# Side-chain changes in a minibinder against methylmalonyl-CoA epimerase

The binder covers a mixed surface on methylmalonyl-CoA epimerase from Alphaproteobacteria: one face of a helix, neighbouring strands bearing aromatic side chains, and several flanking loops. It is a 66-residue minibinder that meets this surface with its second and third helices.

Target sequence: MIAPSDRNKDIMQLCWVVPDLEAAIGHWVRTTGAGPFFLFEDVHFEDGVYRGVPSDIAPHRAAIGQYGETQIELIQPLDDRAGVWSDVVPFGKAGFHHAGLYCEDYAAEREAYLSSGAEMAFEGLMMGARTCYIDTTPQLGYLTELITANPVAEQVFGAFKAAAEGWDGADPIRTLG

Starting binder: STREELGLDSDDDEPDPNETPEEVEAEMMEFANALGEHPDAPAYAEERLRKFYVIYQRLYEAARRA

Co-folded model of the target and the binder:
């Protein structure tokens, strides 16, 4: 049993699904000053499982930009297949999708969410680290992403923060190859 | 040089069809750990991010073959 204070942690990331990734990036930069945004074209999970069925995550483009202490992630699904994106946002539409938590004890958080009655929507390894999307929509109205805290993530996330420090608005979309 | 100390001079990350996911993951972790010993690391954060992305693509390819 885990006390509420052991689970009451920062939300590290907020994610919207959008139909046009570059347009959405432009809106975020112009409206809020968030960014720059790093564009991930070829995103895959190792050992992916979608609602109990072995499957990679549904094809998408992702962009992540720093906004204060929070990452903004924008996801553009590439087709209308059943998957973690269309579970919340119909293909071709825009909507809030998930909040992301950076977990020092991933297994404990995962168990706490599942024991509360939420179902696993997608689980796998991202850059070797356990990561999942838990379907908390009946409880919260959005999915909860859990990310295992690890040194690779520390540096990847740190790079988003570093790029935002003193950023003058140039090159708002940063491709990664 | 600073670039060598941050692991940035090893730039040919073409997939090796014989590498295992465990080997690539270990390389990724070793690259991550190089940062902790360098005072100039923040200046190279974006370049290191690009290298993480390349290593990540190799990890996925190795895992898919296994």

All structures and shifts in binding described here are computed, and none has been checked by experiment. Each design is compared with its parent, the best design up to that point.

## Leucine 49 to tyrosine

Predicted affinity after changing leucine 49 to tyrosine turns out far lower. In the parent, this third-helix leucine nestles among target Phe38, Val156, Ala159, Phe160 and Leu176. The variant cannot be placed reliably on the target, perhaps because a large ring with a polar tip does not fit this hydrophobic pocket. Leucine stays.

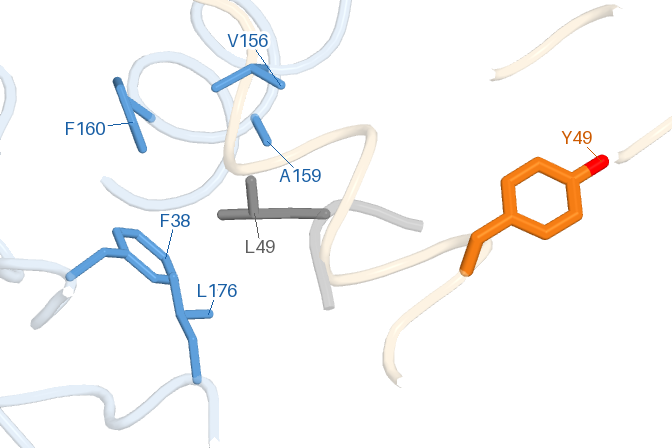
Leucine 49 (old side chain, gray) to tyrosine (new, orange), overlaid on the parent's pose, with target Phe38, Val156 and Phe160 (blue). These views use one predicted model apiece and draw its polar contacts as dashes; some don't hold up in repeat predictions, and the text doesn't count them.

## Leucine 49 to valine

The design changing leucine 49 to valine is predicted to match the parent. Valine keeps target Phe38, Phe160 and Leu176 and gains Phe40, but loses Val156 and Ala159. The pocket seems to tolerate a smaller aliphatic group without rewarding it, and the parent is retained.

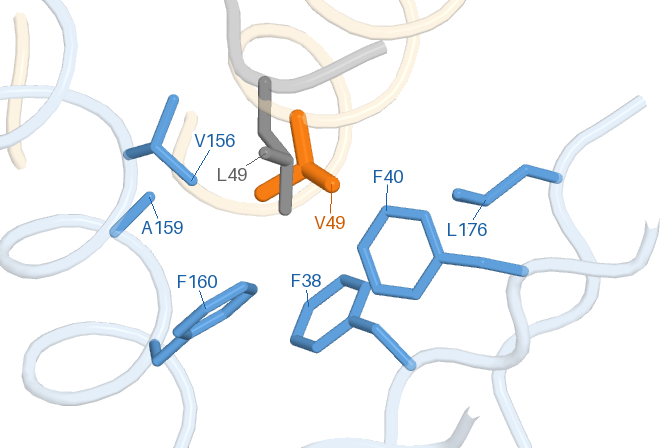
Leucine 49 to valine, among target Phe38, Phe40, Phe160 and Leu176.

## Leucine 35 to valine and glycine 36 to aspartate

Changing leucine 35 to valine and glycine 36 to aspartate is expected to improve binding. Both sit on the second helix. Valine rests against target Gln155 as leucine does, while aspartate adds a hydrogen bond to it where glycine has no lasting contact. Binder Arg48 loses its own bond to that glutamine. The new bond may help, but the changes are not tested separately. Both carry forward.

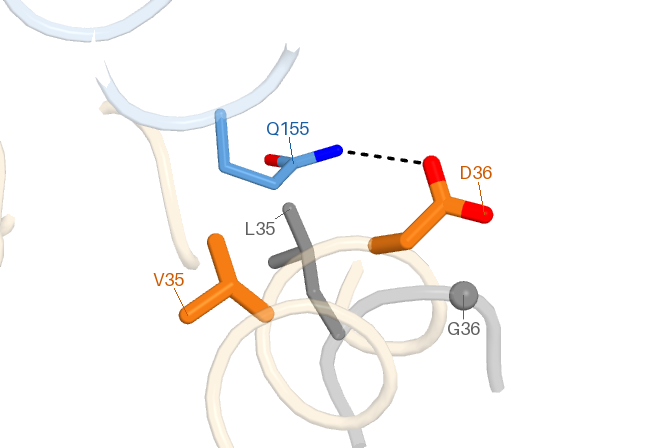
Leucine 35 to valine and glycine 36 to aspartate, beside target Gln155.

## Asparagine 33 to aspartate and tyrosine 56 to glycine

With asparagine 33 changed to aspartate and tyrosine 56 to glycine, computed binding is judged far worse. Binder position 33 loses only a glancing contact with target Pro151. Removing the third-helix tyrosine costs a hydrogen bond to the backbone of target His44 and most of the packing against Met126 and Met127. That loss, the added negative charge, or both could be responsible. Neither change is kept.

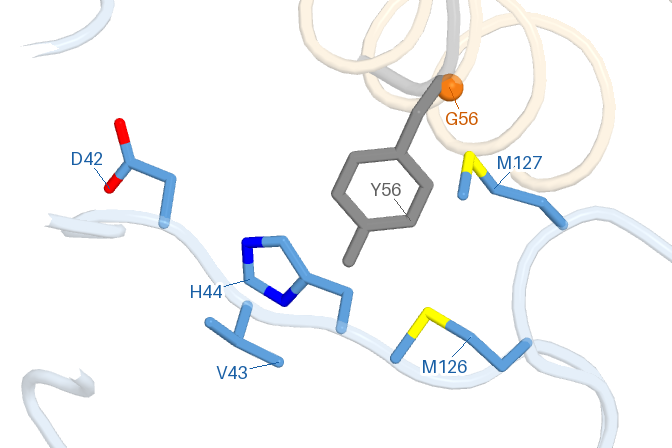
Tyrosine 56 to glycine, near target His44, Met126 and Met127.

## Alanine 26 to arginine and glutamate 46 to aspartate

Modelled affinity after changing alanine 26 to arginine and glutamate 46 to aspartate is essentially unchanged. Binder position 26 makes no lasting contact in either form. On the third helix, aspartate preserves the salt bridge to target Arg174 and the contact with Phe38, suggesting that a shorter acid can serve. The parent stays.

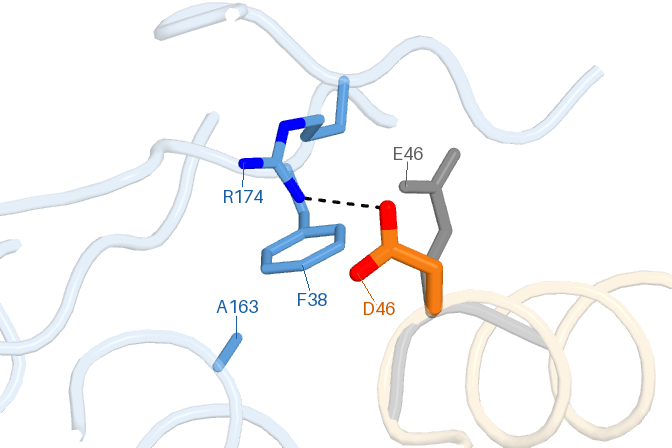
Binder glutamate 46 to aspartate, with target Phe38 and Arg174.

## Tyrosine 60 to glutamine

The design changing tyrosine 60 to glutamine is predicted to underperform the parent. Late in the third helix, the tyrosine lies against target His44. Glutamine keeps that contact and adds hydrogen bonds to the backbone of target Asp42 and His44, but binder Tyr53 loses its bonds to target Asp42 and Gly177. The new bonds apparently do not repay the loss of the old ones and the ring, so tyrosine remains.

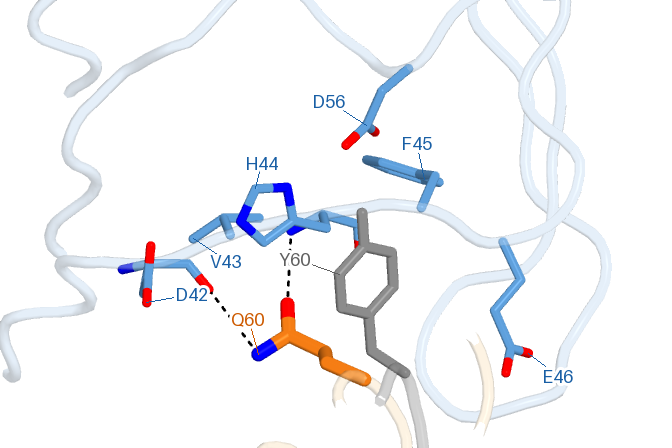
Tyrosine 60 to glutamine, with target Asp42, His44 and Asp56.

## Valine 35 to alanine

Changing valine 35 to alanine is expected to improve binding. Alanine only grazes target Gln155, where valine presses against it. Meanwhile, binder Arg48 and the Ala32 backbone gain hydrogen bonds to that glutamine, and binder Leu49 regains target Leu176. A smaller side chain may let its neighbours settle more favourably. Alanine carries forward.

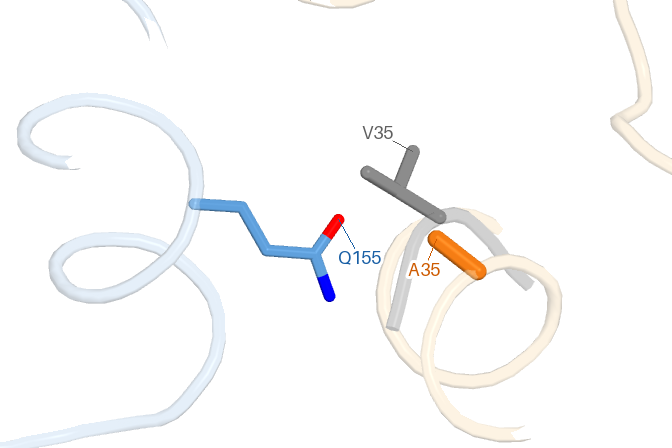
Valine 35 to alanine, beside target Gln155.

## Arginine 48 to leucine and leucine 59 to proline

With arginine 48 changed to leucine and leucine 59 to proline, predicted binding is judged much worse. Binder position 48 loses its hydrogen bond to target Gln155, and position 59 no longer meets target Glu46 and Met127. Proline lacks the backbone NH that a helix uses and may distort the third helix, making it the likelier cause. The pair is dropped.

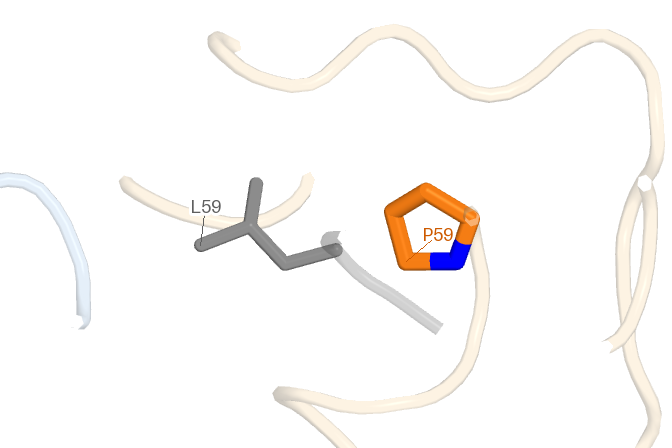
Leucine 59 to proline, with the parent overlaid on the variant's pose.

## Alanine 32 to leucine and alanine 63 to histidine

Computed affinity after changing alanine 32 to leucine and alanine 63 to histidine falls steeply. In the parent, second-helix Ala32 sits against target Val152, its backbone bonded to Gln155, while third-helix Ala63 touches target Glu46. No dependable binding arrangement emerges for the variant. Crowding at either site is plausible, and both alanines stay.

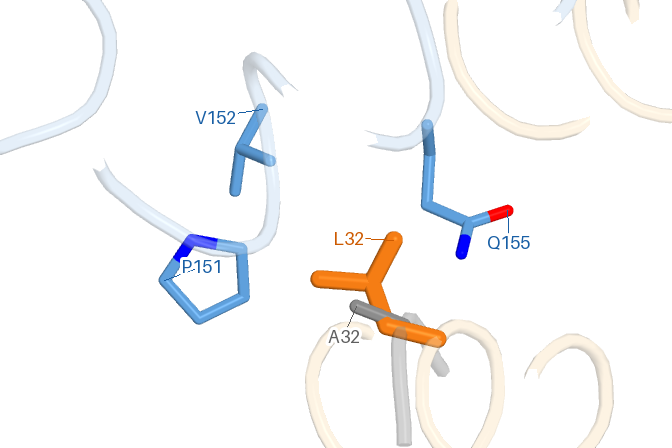
Alanine 32 to leucine, with target Pro151, Val152 and Gln155.

## Arginine 48 to isoleucine and tyrosine 56 to glycine

The design changing arginine 48 to isoleucine and tyrosine 56 to glycine is predicted to outperform the parent. Isoleucine gives up the hydrogen bond to target Gln155, and glycine loses target His44 and Met126, only brushing Met127. Elsewhere, binder Ala35, Ala45 and Glu46 gain packing against target Gln155, Ala163 and Arg174 respectively, while binder Ala32 and Leu49 each lose a contact.

These contacts do not readily explain the improvement. They do show, with the outcome, that binder Tyr56 is dispensable in this setting, so the earlier drop alongside aspartate 33 cannot simply be assigned to glycine. Both changes carry forward.

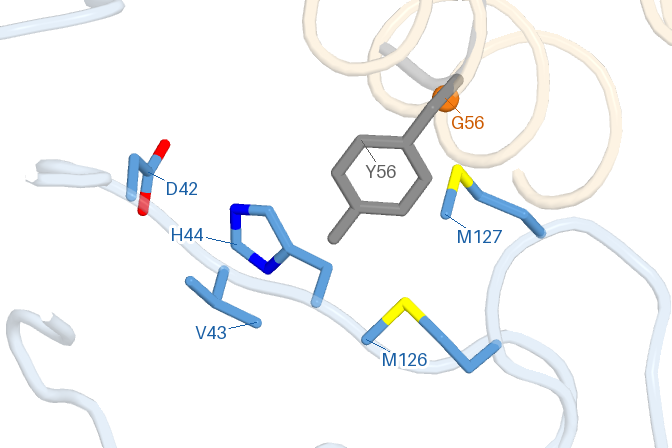
Tyrosine 56 to glycine, with target His44, Met126 and Met127.

## Phenylalanine 52 to tyrosine

Changing phenylalanine 52 to tyrosine is expected to impair binding. From the middle of the third helix, either ring contacts target Met127, Val152, Gln155 and Val156. Tyrosine adds a hydrogen bond to the glutamine, but binder Ala32 and Ala35 lose their packing against the target helix. The hydroxyl may nudge the helices apart or be costly to bury. Phenylalanine stays.

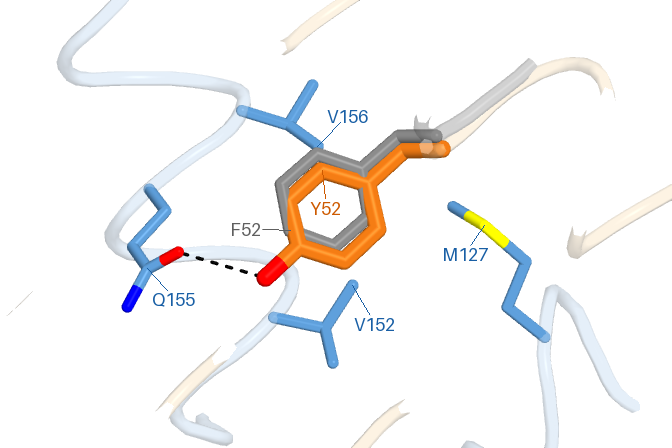
Phenylalanine 52 to tyrosine, among target Met127, Val152, Gln155 and Val156.

## Proline 42 to valine and arginine 50 to phenylalanine

With proline 42 changed to valine and arginine 50 to phenylalanine, modelled binding is judged worse. Binder position 42 skims target Ala162 either way. Further along the third helix, phenylalanine spreads over target Phe38, Phe40, Arg174, Thr175 and Leu176, but forfeits arginine's hydrogen bond to the Thr175 backbone. Binder Asp36 and Tyr53 also lose hydrogen bonds. Broader packing seems not to compensate, and the parent stays.

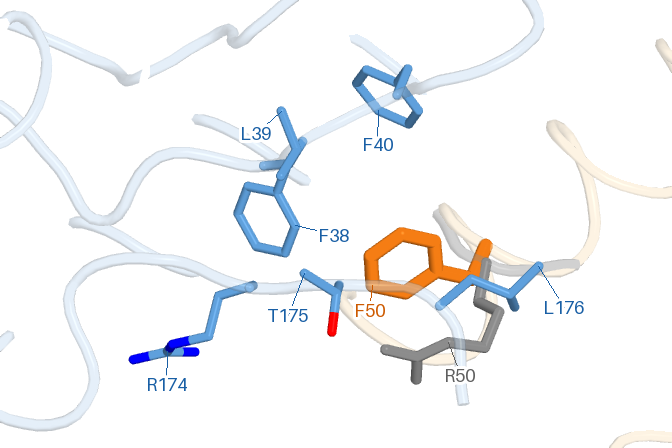
Arginine 50 to phenylalanine, with target Phe38, Phe40, Thr175 and Leu176.

## Methionine 28 to valine and glutamine 57 to tyrosine

Predicted affinity after changing methionine 28 to valine and glutamine 57 to tyrosine turns out far lower. The long methionine reaches from the second helix to target Met127 and Val152, whereas valine scarcely reaches the latter. On the third helix, tyrosine loses glutamine's hydrogen bond to the backbone of target Asp42. Either change could contribute, and neither is kept.

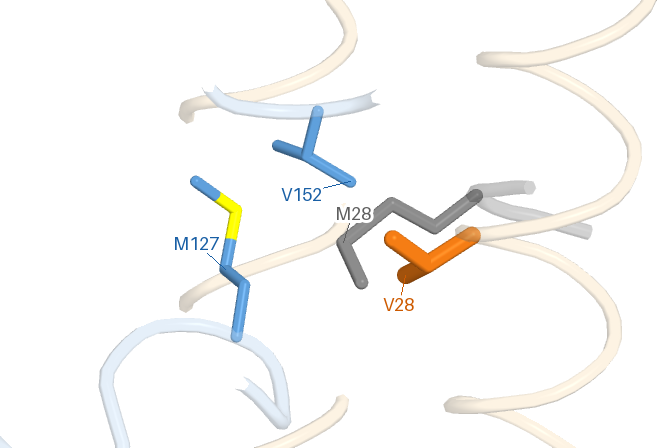
Methionine 28 to valine, with target Met127 and Val152.

## Glutamine 57 to leucine

The design changing glutamine 57 to leucine is computed to match the parent. Leucine rests against target Asp42 instead of bonding to its backbone. That bond therefore looks dispensable, which points to valine 28 or the bulk of tyrosine 57 as the trouble in the preceding design. Glutamine is retained.

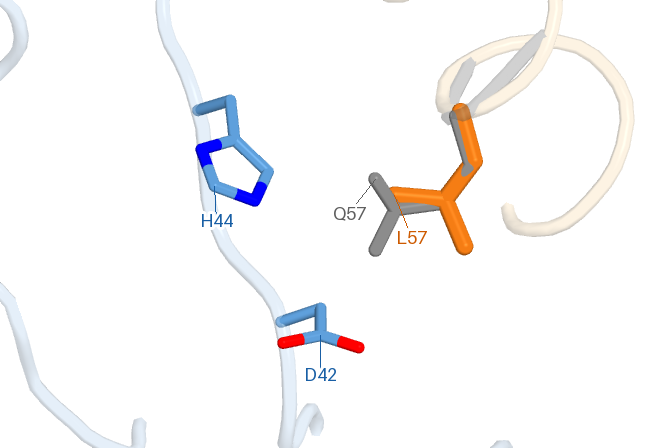
Glutamine 57 to leucine, near target Asp42 and His44.

## Methionine 28 to asparagine and tyrosine 60 to lysine

Changing methionine 28 to asparagine and tyrosine 60 to lysine is expected to impair binding severely. In the parent, the methionine covers target Met127 and Val152, and the tyrosine lies against target His44, Phe45 and Asp56, hydrogen bonding to the last. The variant has no trustworthy placement. Polar replacements may undo both packing sites, although their shares cannot be separated. The parent stays.

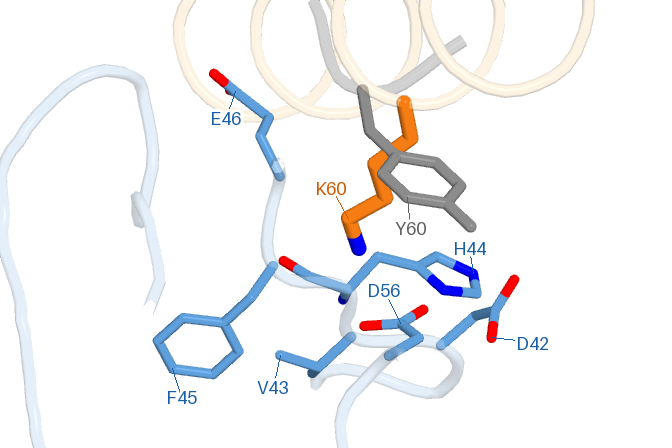
Tyrosine 60 to lysine, overlaid on the parent's pose, with target His44, Phe45 and Asp56.

## Glutamate 46 to arginine

With binder glutamate 46 changed to arginine, predicted binding is judged far worse. Glutamate touches target Phe38 and forms a salt bridge with Arg174, while the variant cannot be positioned with confidence. Repulsion between two arginines is a reasonable inference, consistent with the earlier tolerance of aspartate. Glutamate stays.

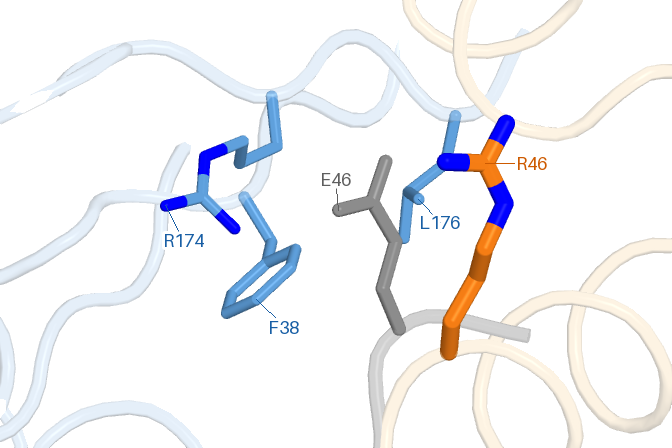
Binder glutamate 46 to arginine, overlaid on the parent's pose, with target Phe38 and Arg174.

## Methionine 29 to tyrosine and alanine 32 to leucine

Modelled affinity after changing methionine 29 to tyrosine and alanine 32 to leucine is much lower. On the second helix, tyrosine loses methionine's contact with target Pro151. Leucine keeps alanine's contacts with target Pro151 and Val152 and adds Gln155. Both designs containing this leucine fare badly, hinting at limited room, though it is never tested alone. The pair is dropped.

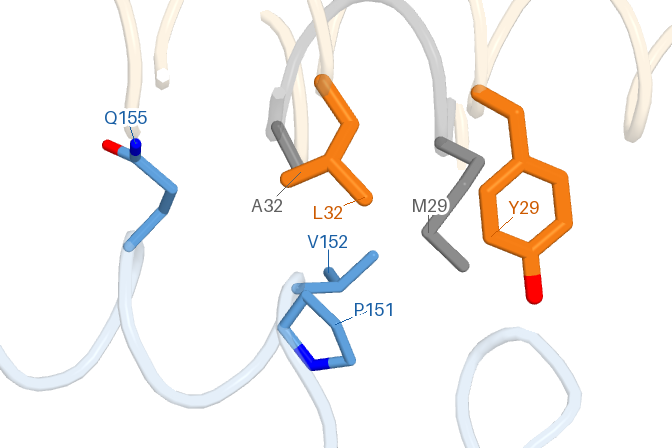
Methionine 29 to tyrosine and alanine 32 to leucine, with target Pro151, Val152 and Gln155.

## Glutamine 57 to lysine

The design changing glutamine 57 to lysine is predicted to be about level with the parent. Lysine trades the backbone hydrogen bond to target Asp42 for simple packing, with no salt bridge, and binder Tyr53 gains a bond to the backbone of target Glu41. The position again appears tolerant, and glutamine remains.

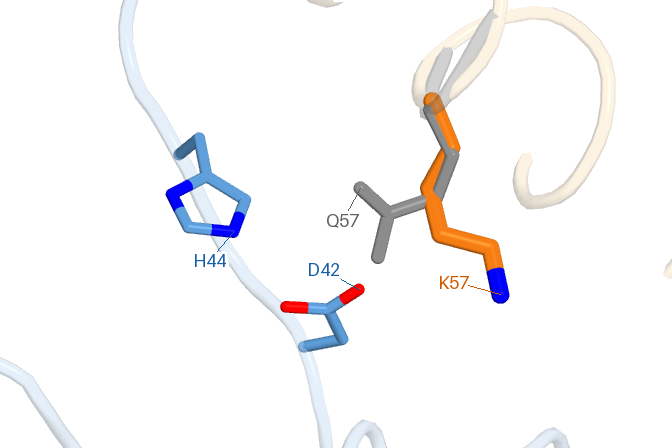
Glutamine 57 to lysine, near target Asp42 and His44.

## What this target wants from a binder

The best design overall is predicted to bind far better than the start. It changes leucine 35 to alanine, glycine 36 to aspartate, arginine 48 to isoleucine and tyrosine 56 to glycine.

Final binder: STREELGLDSDDDEPDPNETPEEVEAEMMEFANAADEHPDAPAYAEEILRKFYVIGQRLYEAARRA

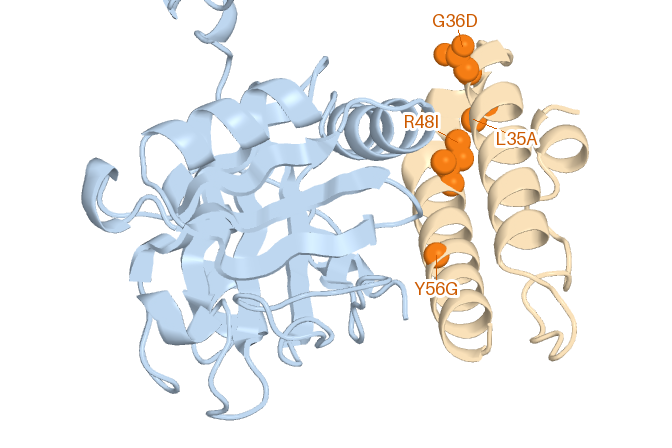
The final complex, with the target pale blue, the binder pale orange and side chains that differ from the start as orange spheres.

The predictions favor a hydrophobic centre: leucine or valine at binder position 49, facing target Phe38 and Phe160, and phenylalanine at binder position 52. Around it, they favor an acid at binder position 46 opposite target Arg174, and tyrosine at 60 against target His44. Alanine is preferred to valine at binder position 35, beside target Gln155.

On the weaker evidence of paired changes, they favor binder Met28, Met29, Ala32 and Asp36 along the target helix, together with binder Arg50, Leu59 and the combination of Ile48 with Gly56. Binder Tyr53 contacts target Phe40 and nearby loops but is never varied, while position 57 accepts glutamine, leucine or lysine.

The predictions argue against tyrosine at binder position 49 or 52, a positive charge at 46 and, less certainly, bulk at 32 or proline at 59. They also caution against counting on an added contact, since a local gain can come with losses among its neighbours.